Shaping a nanobody against the chaperone NapD

The surface this nanobody covers on NapD, a chaperone from Thalassotalea, has two neighboring parts. One is a helix with exposed acidic side chains. The other is a stretch of beta strand leading into a short loop. The binder is a single antibody domain of 125 residues, and it meets this surface mostly through its third variable loop, CDR3.

The target sequence is: MNNVEYHVASFVAHVMPEDIDELSELINLQQGGQVHAVSEDGKIVFTIEASSHKAVDHLIAPIQIHKKVMSLSPVYHQYLNEQQAS

The starting nanobody is: QVQLVESGGGVVQPGRSLRLSCAASGSTSSIHTMGWYRQAPGKQRELVASIRTSDGSTNYADSVKGRFTISRDNSKNTMYLQMNSLKPEDTAVYYCYAQVREPLYGGFYRVTYYWGQGTQVTVSS

Co-folded model of the target and the binder:
């Protein structure tokens, strides 16, 4: 269908440095999840791509509630164009 | 860039063993982690095992602990998965992967994943 929405949401998760590998793997296993960068102090920069806002929410929920995730900050959420990002 | 070539898949009876290999080539010096995922028909991918290049520390899915062993030959940039006591539920396409980290400004590292083509493992009686 030509009118299917395409959502991209960006996040920064903060974890302990020793947990970066575990959480990066969890994120990268999610359908539509992709890790783009990590920092030595435990920040993981990633995106979730999905077909709806609700689908993004479902994919992020296991990460958001994970016991090793100290914080999760959304940076950006848009669909089809950047005008929806703010 | 990193290229990954897998080998060792096949059809075996339950209780038998297979050894998978994954050879890495290209810009391999920045590989941080290598490992194996698997995907059975109609199921989500799952991590099977991984190994960190810096210290050789390993991680395994609960379903394979005690049966599978991941190892790496640093001199050949080759990773192995020894799969013992195979069960029908181990039937899947097995993909090797490499996570590369490259320095960025400000204490960050760019993360890139590279994937092999997949090799079929079928366990049936």
């Amino acid at each position: 269908m030509n009118n299917v929405e395409y959502h991209v949401a960006s996040f920064v998760a903060h974890v302990m440095p020793e947990d970066i590998d575990e959480l990066s793997e969890l994120i990268n296993l999610q359908q539509g999840g992709q890790v783009h960068a990590v920092s030595e102090d435990g920040k993981i920069v990633f995106t979730i791509e999905a077909s709806s806002h609700k689908a993004v929410d479902h994919l992020i929920a296991p990460i958001q509630i994970h016991k090793k995730v100290m914080s999760l900050s959304p940076v950006y959420h848009q669909y089809l164009n950047e005008q929806q990002a703010s | 860039q990193v290229q990954l070539v897998e080998s060792g898949g096949g059809v075996v009876q339950p209780g038998r063993s297979l050894r998978l290999s994954c050879a890495a080539s290209g810009s391999t010096s920045s590989i941080h982690t290598m490992g194996w995922y698997r995907q059975a028909p109609g199921k989500q991918r799952e991590l099977v095992a991984s190994i960190r290049t810096s210290d050789g520390s390993t991680n395994y899915a609960d379903s394979v602990k005690g049966r599978f062993t991941i190892s790496r030959d640093n001199s050949k940039n080759t990773m192995y998965l020894q799969m013992n006591s195979l069960k029908p539920e181990d039937t899947a396409v097995y993909y090797c992967y490499a996570q590369v980290r490259e320095p960025l400004y400000g204490g960050f590292y760019r993360v890139t994943y590279y994937w092999g083509q997949g090799t079929q493992v079928t366990v049936s009686s």

Residues are numbered sequentially along each chain, without an antibody numbering scheme. Every structure and every effect on binding described here comes from computation, not experiment. In each round, a script mutates the current lead, meaning the best design so far, and the variant is compared with that lead.

We begin in CDR3, where the binder's Phe108 rests on the target's Val38, Ser39, Lys43 and Val45. Its neighbor Tyr109 makes a backbone hydrogen bond with target Val38, and both touches and hydrogen bonds to Glu40. With phenylalanine 108 to serine and tyrosine 109 to valine, does the variant bind less well than the current lead? Yes, predicted binding is far worse. No reliable bound arrangement emerges. Removing both rings probably strips away too much contact surface, though we cannot divide the blame between them.

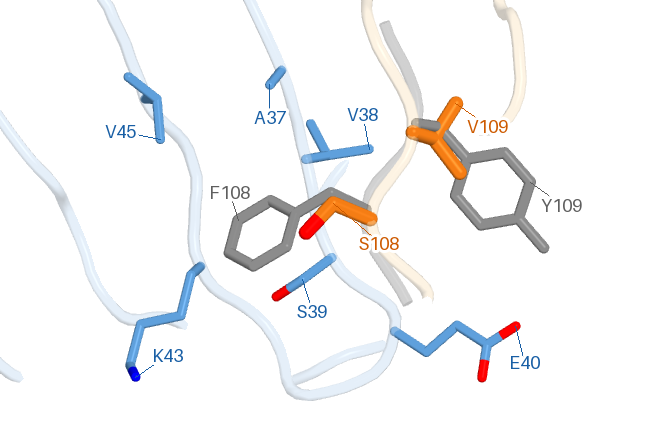
Phenylalanine 108 to serine and tyrosine 109 to valine near target Val38, Glu40 and Val45, with old side chains in gray, new ones in orange and target residues in blue. The close-ups each come from a single predicted structure, whose polar contacts are dashed; the description keeps to bonds found in a majority of the models.

The binder's Val111 nestles against target Val35, Ala37 and Val38, while its backbone hydrogen bonds to His36. Is the binder improved by valine 111 to asparagine? It appears not, as predicted binding drops sharply. The model cannot place the variant with confidence. Asparagine is close to valine in size, but its polar amide is probably a poor match for these greasy neighbors.

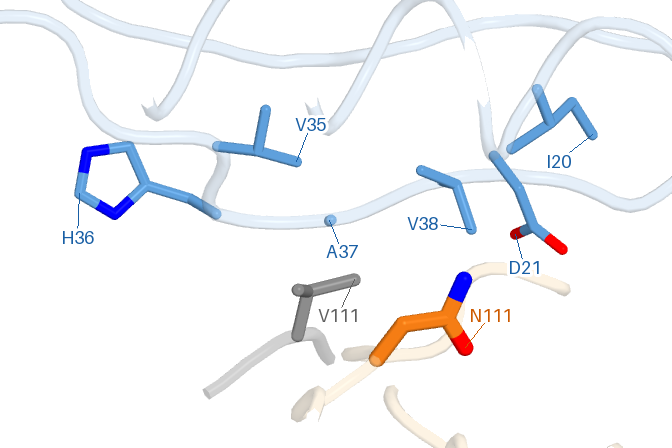
Valine 111 to asparagine beside target Val35, His36, Ala37 and Val38.

Next door, the binder's Arg110 only grazes target His36 and Ala37. Does arginine 110 to histidine reduce affinity? No, computed affinity seems steady. The histidine finds a hydrogen bond to the backbone of His36, but with no evident benefit, and the mutation is not kept. Side chains alternate sides along a strand, so this one may point away from the surface that Val111 uses.

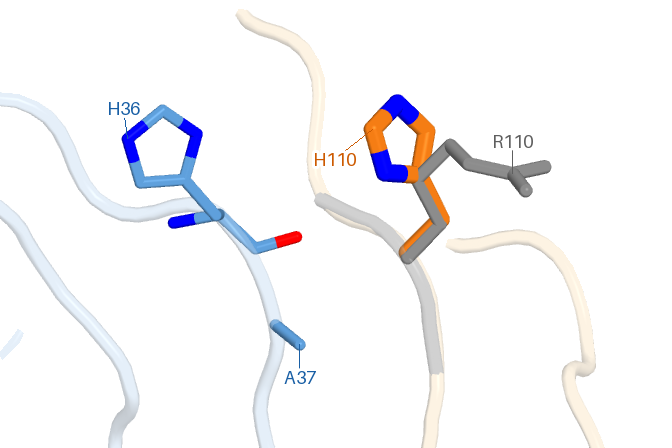
Arginine 110 to histidine beside target His36 and Ala37.

In CDR2, the binder's Arg52 forms a salt bridge with target Asp21. Could arginine 52 to histidine, together with valine 111 to glycine at the contact with target Val35, Ala37 and Val38, give a tighter hold? No, the predicted hold is much looser. No dependable complex forms in the model. Histidine is shorter than arginine and mostly uncharged, while glycine offers no side chain and makes the backbone floppier, so either could be responsible.

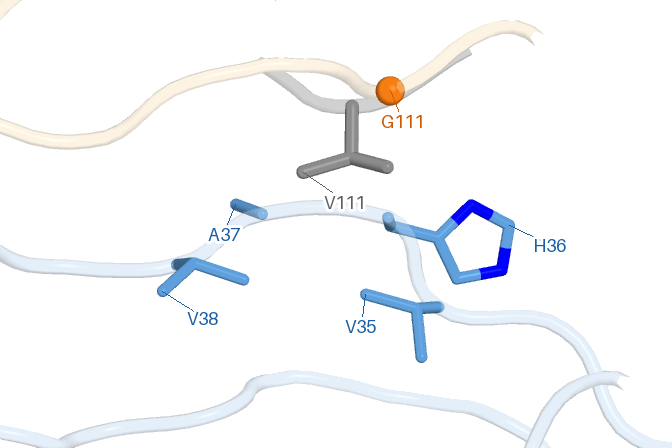
Valine 111 to glycine, one of this round's mutations, beside target Val35, His36, Ala37 and Val38.

Should we expect valine 111 to arginine, at that same nonpolar spot on the target's strand, to leave binding intact or change it? The prediction is a change for the worse. Arg111 still touches target Val38, but reaches over to form a salt bridge with Asp21 and a hydrogen bond with Ser24, and the whole binder shifts.

The binder's Arg45 and Arg101 gain salt bridges to target Glu25 and Glu40, respectively. Meanwhile, binder Arg52 loses Asp21, binder Tyr37 loses Glu25 and Leu29, and the backbone bond to target His36 disappears. New charge pairs apparently cannot repay the loss of the original fit.

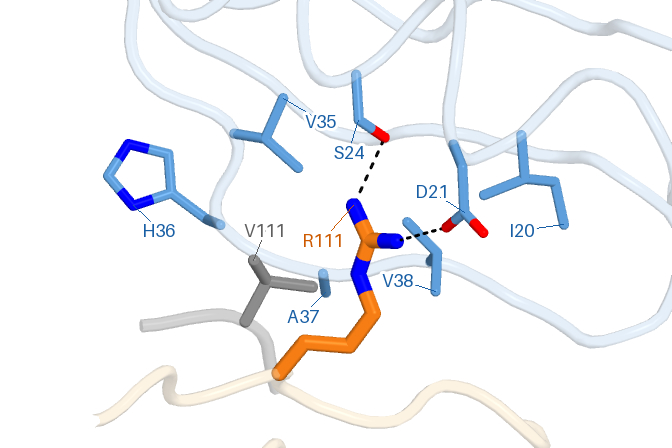
Valine 111 to arginine among target Asp21, Ser24 and Val35 through Val38.

Valine 111 to phenylalanine puts a ring where the small branched side chain meets target Val35, Ala37 and Val38. Does this variant bind less well than the current lead? Yes, far less well in the prediction. Its position on the target becomes uncertain. Being hydrophobic is evidently not enough here, and the ring may simply be too big for the space.

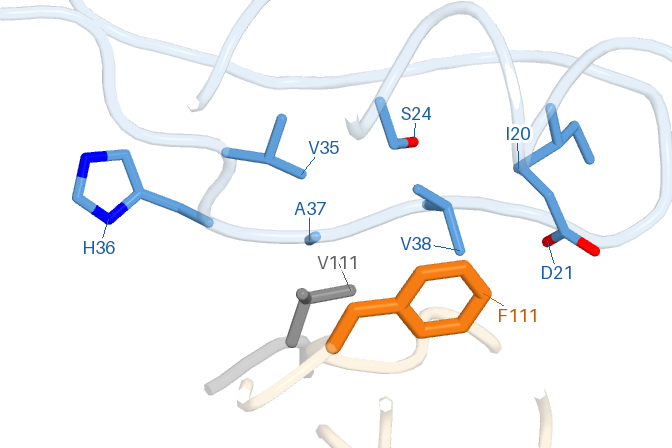
Valine 111 to phenylalanine among target Ile20, Asp21, Ser24 and Val35 through Val38.

The binder's Gly107 shares a backbone hydrogen bond with target Glu40. Is the binder improved by glycine 107 to proline? It appears not, since predicted binding hardly moves. Proline, which has no backbone amide hydrogen, loses that bond and leans on target Ser39 instead. Either the new contact compensates or the bond contributes little. The lead keeps its glycine.

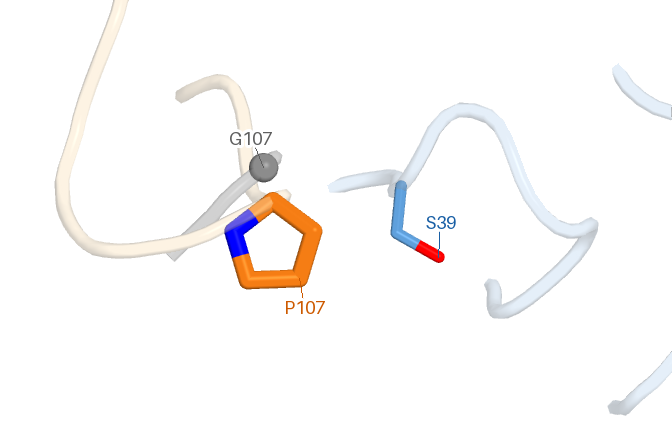
Glycine 107 to proline beside target Ser39.

Does valine 111 to tyrosine, again replacing the side chain that lies on target Val35, Ala37 and Val38, reduce affinity? Yes, computed affinity seems to fall steeply. The model settles on no convincing way to bind. As with phenylalanine, crowding is the likely cause, and it could keep the two backbones from getting close enough to pair.

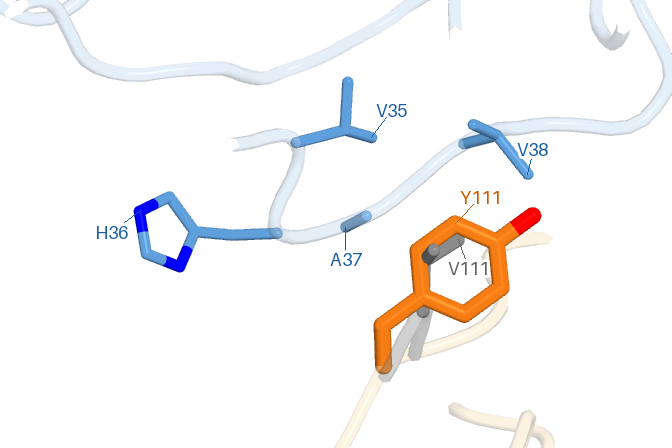
Valine 111 to tyrosine beside target Val35, His36, Ala37 and Val38.

The binder's Phe108 covers the target patch around Lys43 and Val45, and Val111 covers the one around Val35 and Ala37. Could phenylalanine 108 to threonine with valine 111 to asparagine tighten the hold? No, a far looser hold is predicted, with no trustworthy placement of the binder. The asparagine does this on its own, so we learn little about the threonine. The starting design remains the lead.

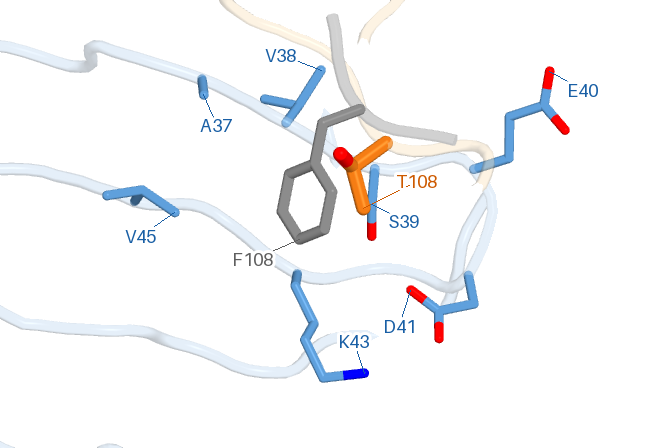
Phenylalanine 108 to threonine near target Val38, Ser39, Lys43 and Val45, with the variant overlaid on the earlier design's position.

Over at the target's helix, the binder's Tyr97 lies against Glu25 and hydrogen bonds to it, while binder Gln99 just brushes Ser24 and Glu25. Should we expect tyrosine 97 to histidine and glutamine 99 to leucine to change binding? The prediction leaves it intact. His97 makes no lasting contact, and Leu99 only skims Asp21. Elsewhere, binder Tyr113 gains a hydrogen bond to target Asn28 and binder Tyr37 slips off Leu29. These small shifts may cancel out, and neither mutation is kept.

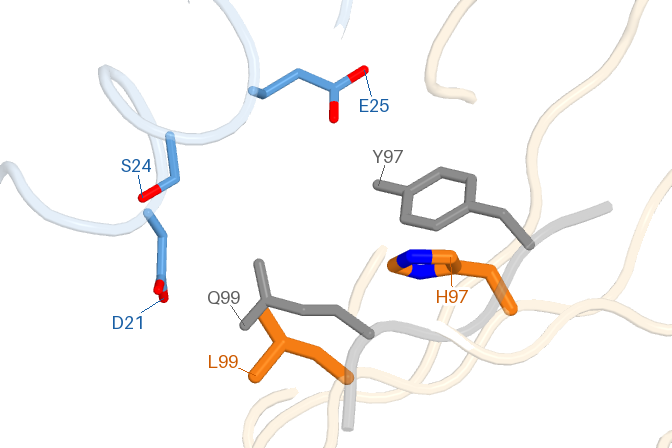
Tyrosine 97 to histidine and glutamine 99 to leucine near target Asp21, Ser24 and Glu25.

What about tyrosine 97 to histidine alone, at that contact with target Glu25: does it bind less well than the current lead? No, it is predicted to bind about as well, and the lead stands. The shorter histidine hardly reaches Glu25. The tyrosine's hydrogen bond therefore looks dispensable, perhaps because binder Tyr37 and Tyr113 also serve that glutamate.

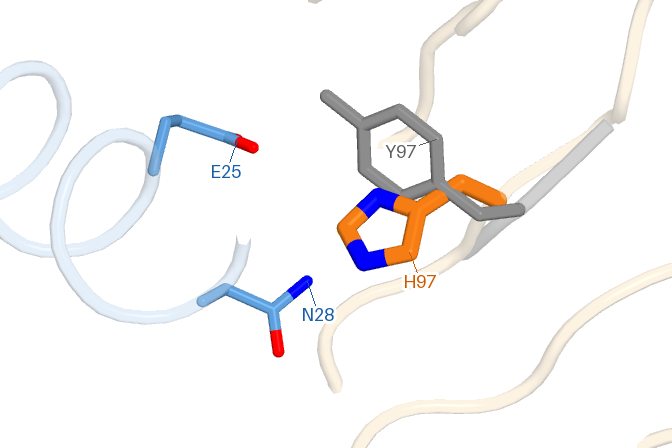
Tyrosine 97 to histidine near target Glu25 and Asn28.

Back at the backbone bond between binder Gly107 and target Glu40, is the design improved by glycine 107 to alanine? It appears not, as nothing much changes in the prediction. Alanine preserves the bond, and its methyl group adds no contact. The loop seems not to need glycine's special flexibility here, but the lead has no reason to change.

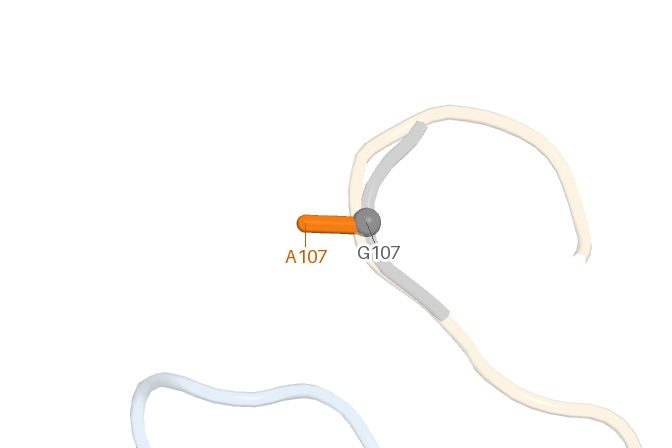
Glycine 107 to alanine, with no target residue near enough to be drawn.

Does phenylalanine 108 to tryptophan, swapping the ring that sits on target Val38, Ser39, Lys43 and Val45, reduce affinity? No, predicted affinity increases. Trp108 keeps all those neighbors and extends to Ala37, while binder Tyr109 now also packs against Val38. This patch seems to have room for a broader ring, which can cover more of the valines and the hydrocarbon stem of the lysine. The variant becomes the current lead.

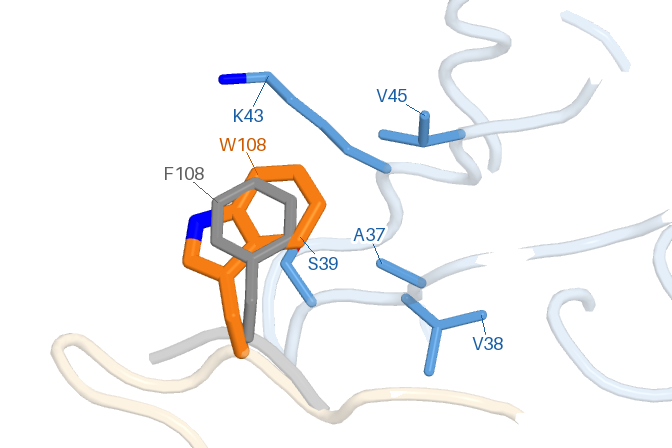
Phenylalanine 108 to tryptophan against target Ala37, Val38, Ser39, Lys43 and Val45.

With Trp108 in place, binder Tyr97 still touches and hydrogen bonds to target Glu25. Could tyrosine 97 to histidine give a tighter hold now? No, the modelled hold stays similar. His97 has no stable partner, although binder His32 picks up a hydrogen bond to target Asp21. Again the tyrosine seems to contribute little, and the histidine is not carried forward.

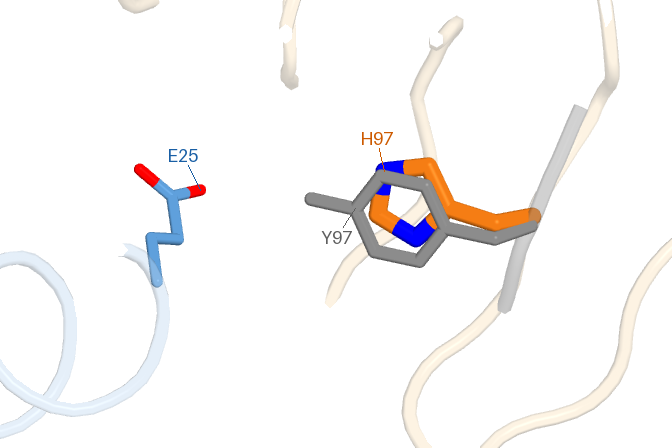
Tyrosine 97 to histidine near target Glu25.

Binder Gly107 and Tyr109 both hydrogen bond to target Glu40, and Tyr109 also lies against Glu40 and Val38, pairing with the latter's backbone. Should we expect glycine 107 to aspartate and tyrosine 109 to asparagine to leave binding intact? Yes, it is predicted to stay about the same. Asp107 touches Glu40 despite their like charges, and Asn109 loses the tyrosine's side chain contacts. Both keep their backbone bonds, which may matter more at this end of the strand. The lead is unchanged.

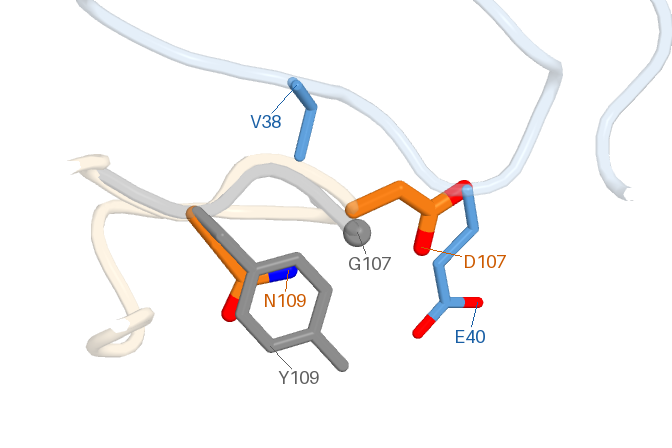
Glycine 107 to aspartate and tyrosine 109 to asparagine near target Val38 and Glu40.

In CDR1, the binder's Thr33 makes only glancing contact with target Asp21 and Glu25. In CDR3, Arg101 forms a salt bridge with Asp21 and touches Val38. Does a variant with threonine 33 to isoleucine and arginine 101 to tryptophan bind less well than the current lead? No, it is predicted to bind better.

Ile33 packs against Asp21, and Trp101 spans Ile20 on the target's helix and Val38 on its strand. Binder His32 and Gln99 gain hydrogen bonds to Asp21 and Ser24, respectively. Added nonpolar contact plausibly outweighs the lost salt bridge, especially since binder Arg52 still pairs with Asp21. Neither mutation is tested alone, and both join the lead.

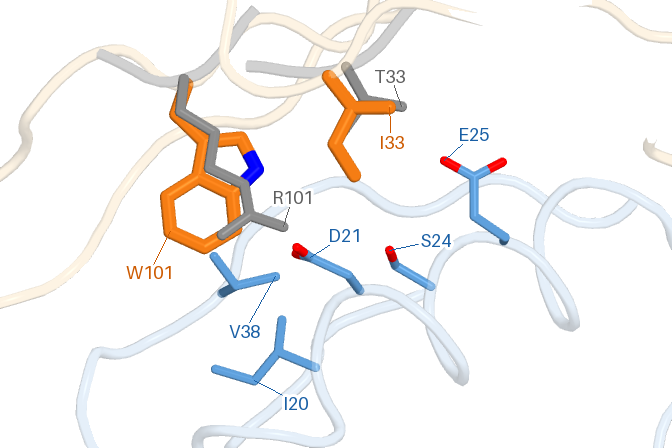
Threonine 33 to isoleucine and arginine 101 to tryptophan among target Ile20, Asp21, Glu25 and Val38.

The binder's Tyr105 has no consistent contact with the target, whereas Tyr109 engages Val38 and Glu40. Is the binder improved by tyrosine 105 to alanine with tyrosine 109 to threonine? It appears not, as predicted binding worsens. Ala105 also stays clear of the target, and Thr109 holds on to Val38 but loses Glu40. That loss could matter, yet the earlier Asn109 variant tolerates it alongside Asp107. Tyr105 might instead support the loop's shape, but the contacts do not settle this.

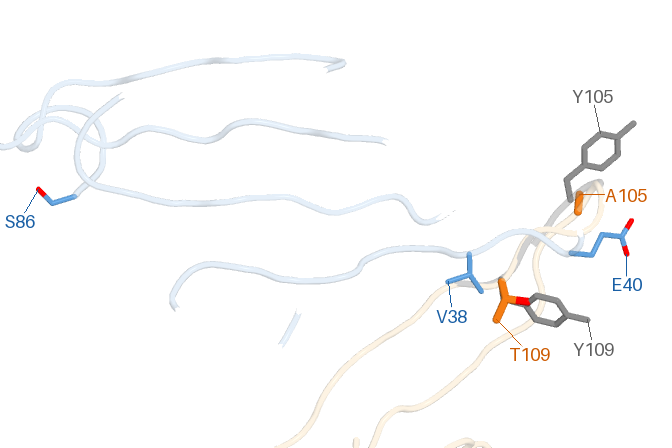
Tyrosine 105 to alanine and tyrosine 109 to threonine, with target Val38, Glu40 and Ser86.

Binder Tyr97 hydrogen bonds to target Glu25, and binder Arg110 lightly touches His36 and Ala37. Do tyrosine 97 to histidine and arginine 110 to tyrosine together reduce affinity? No, expected affinity seems steady. His97 lets go of Glu25, and Tyr110 stays as peripheral as the arginine. Binder Arg52 moves its salt bridge from Asp21 to Glu25, possibly filling the vacancy, while binder Gln99 loses its bond to Ser24. Neither mutation is kept.

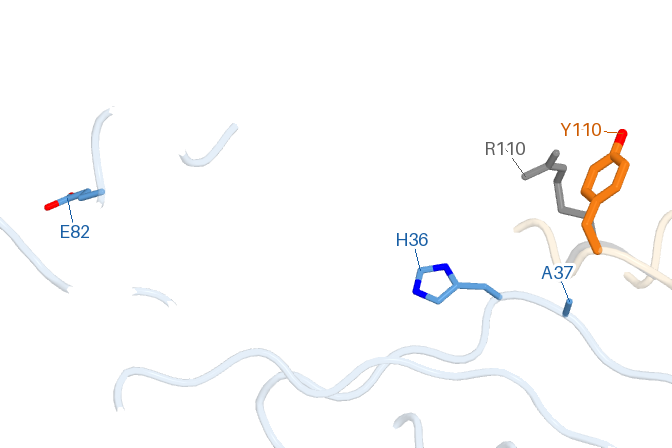
Arginine 110 to tyrosine, one of this round's mutations, near target His36, Ala37 and Glu82.

Could tyrosine 97 to arginine, replacing the binder's hydrogen bond donor to target Glu25, give a tighter hold? Yes, a tighter hold is predicted. Arg97 forms a salt bridge with Glu25. Binder Tyr37 now packs against that glutamate and binder Tyr113 hydrogen bonds to Asn28, though Gln99 loses its bond to Ser24. Tyrosine and histidine are interchangeable here, so the gain probably comes from a full positive charge with enough reach. The mutation joins the lead.

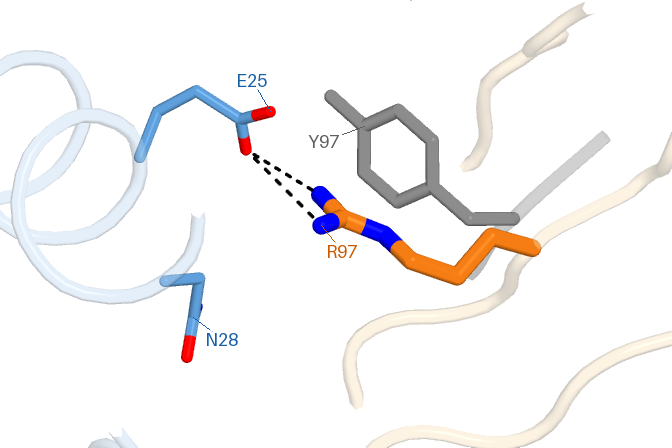
Tyrosine 97 to arginine near target Glu25 and Asn28.

That variant is the best design overall, carrying threonine 33 to isoleucine, tyrosine 97 to arginine, arginine 101 to tryptophan and phenylalanine 108 to tryptophan. Its interface is modelled with confidence, and it is predicted to bind far better than the starting nanobody.

Its sequence is: QVQLVESGGGVVQPGRSLRLSCAASGSTSSIHIMGWYRQAPGKQRELVASIRTSDGSTNYADSVKGRFTISRDNSKNTMYLQMNSLKPEDTAVYYCRAQVWEPLYGGWYRVTYYWGQGTQVTVSS

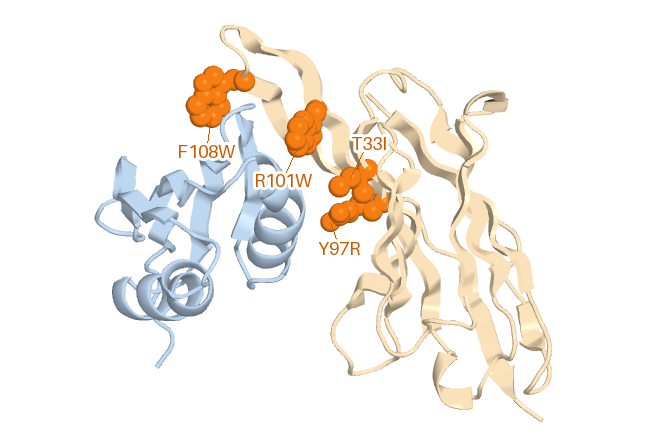
The final complex, with the target in pale blue, the binder in pale orange and the side chains that differ from the start as orange spheres.

So what does NapD want from a binder? Along its strand, the predictions favor backbone pairing with His36 and Val38, supplied by binder positions 111 and 109. They favor a compact, nonpolar valine at binder position 111, where every replacement tried, whether polar, charged, aromatic or absent, comes in a variant that fares worse. Large rings belong elsewhere: tryptophan at binder position 108 over target Val38, Lys43 and Val45, and tryptophan at 101 across target Ile20 and Val38, the latter supported only in combination with Ile33.

On the target's helix, the predictions favor long positive side chains, with binder Arg97 facing Glu25 and binder Arg52 facing Asp21, backed by hydrogen bonds from binder His32, Tyr37 and Tyr113. Binder positions 107 and 110 tolerate the substitutions tried but gain nothing from them. The things to avoid are shrinking the side chains at binder positions 108 and 109 together, removing both Tyr105 and Tyr109, and chasing salt bridges that pull the binder out of line with the target's strand.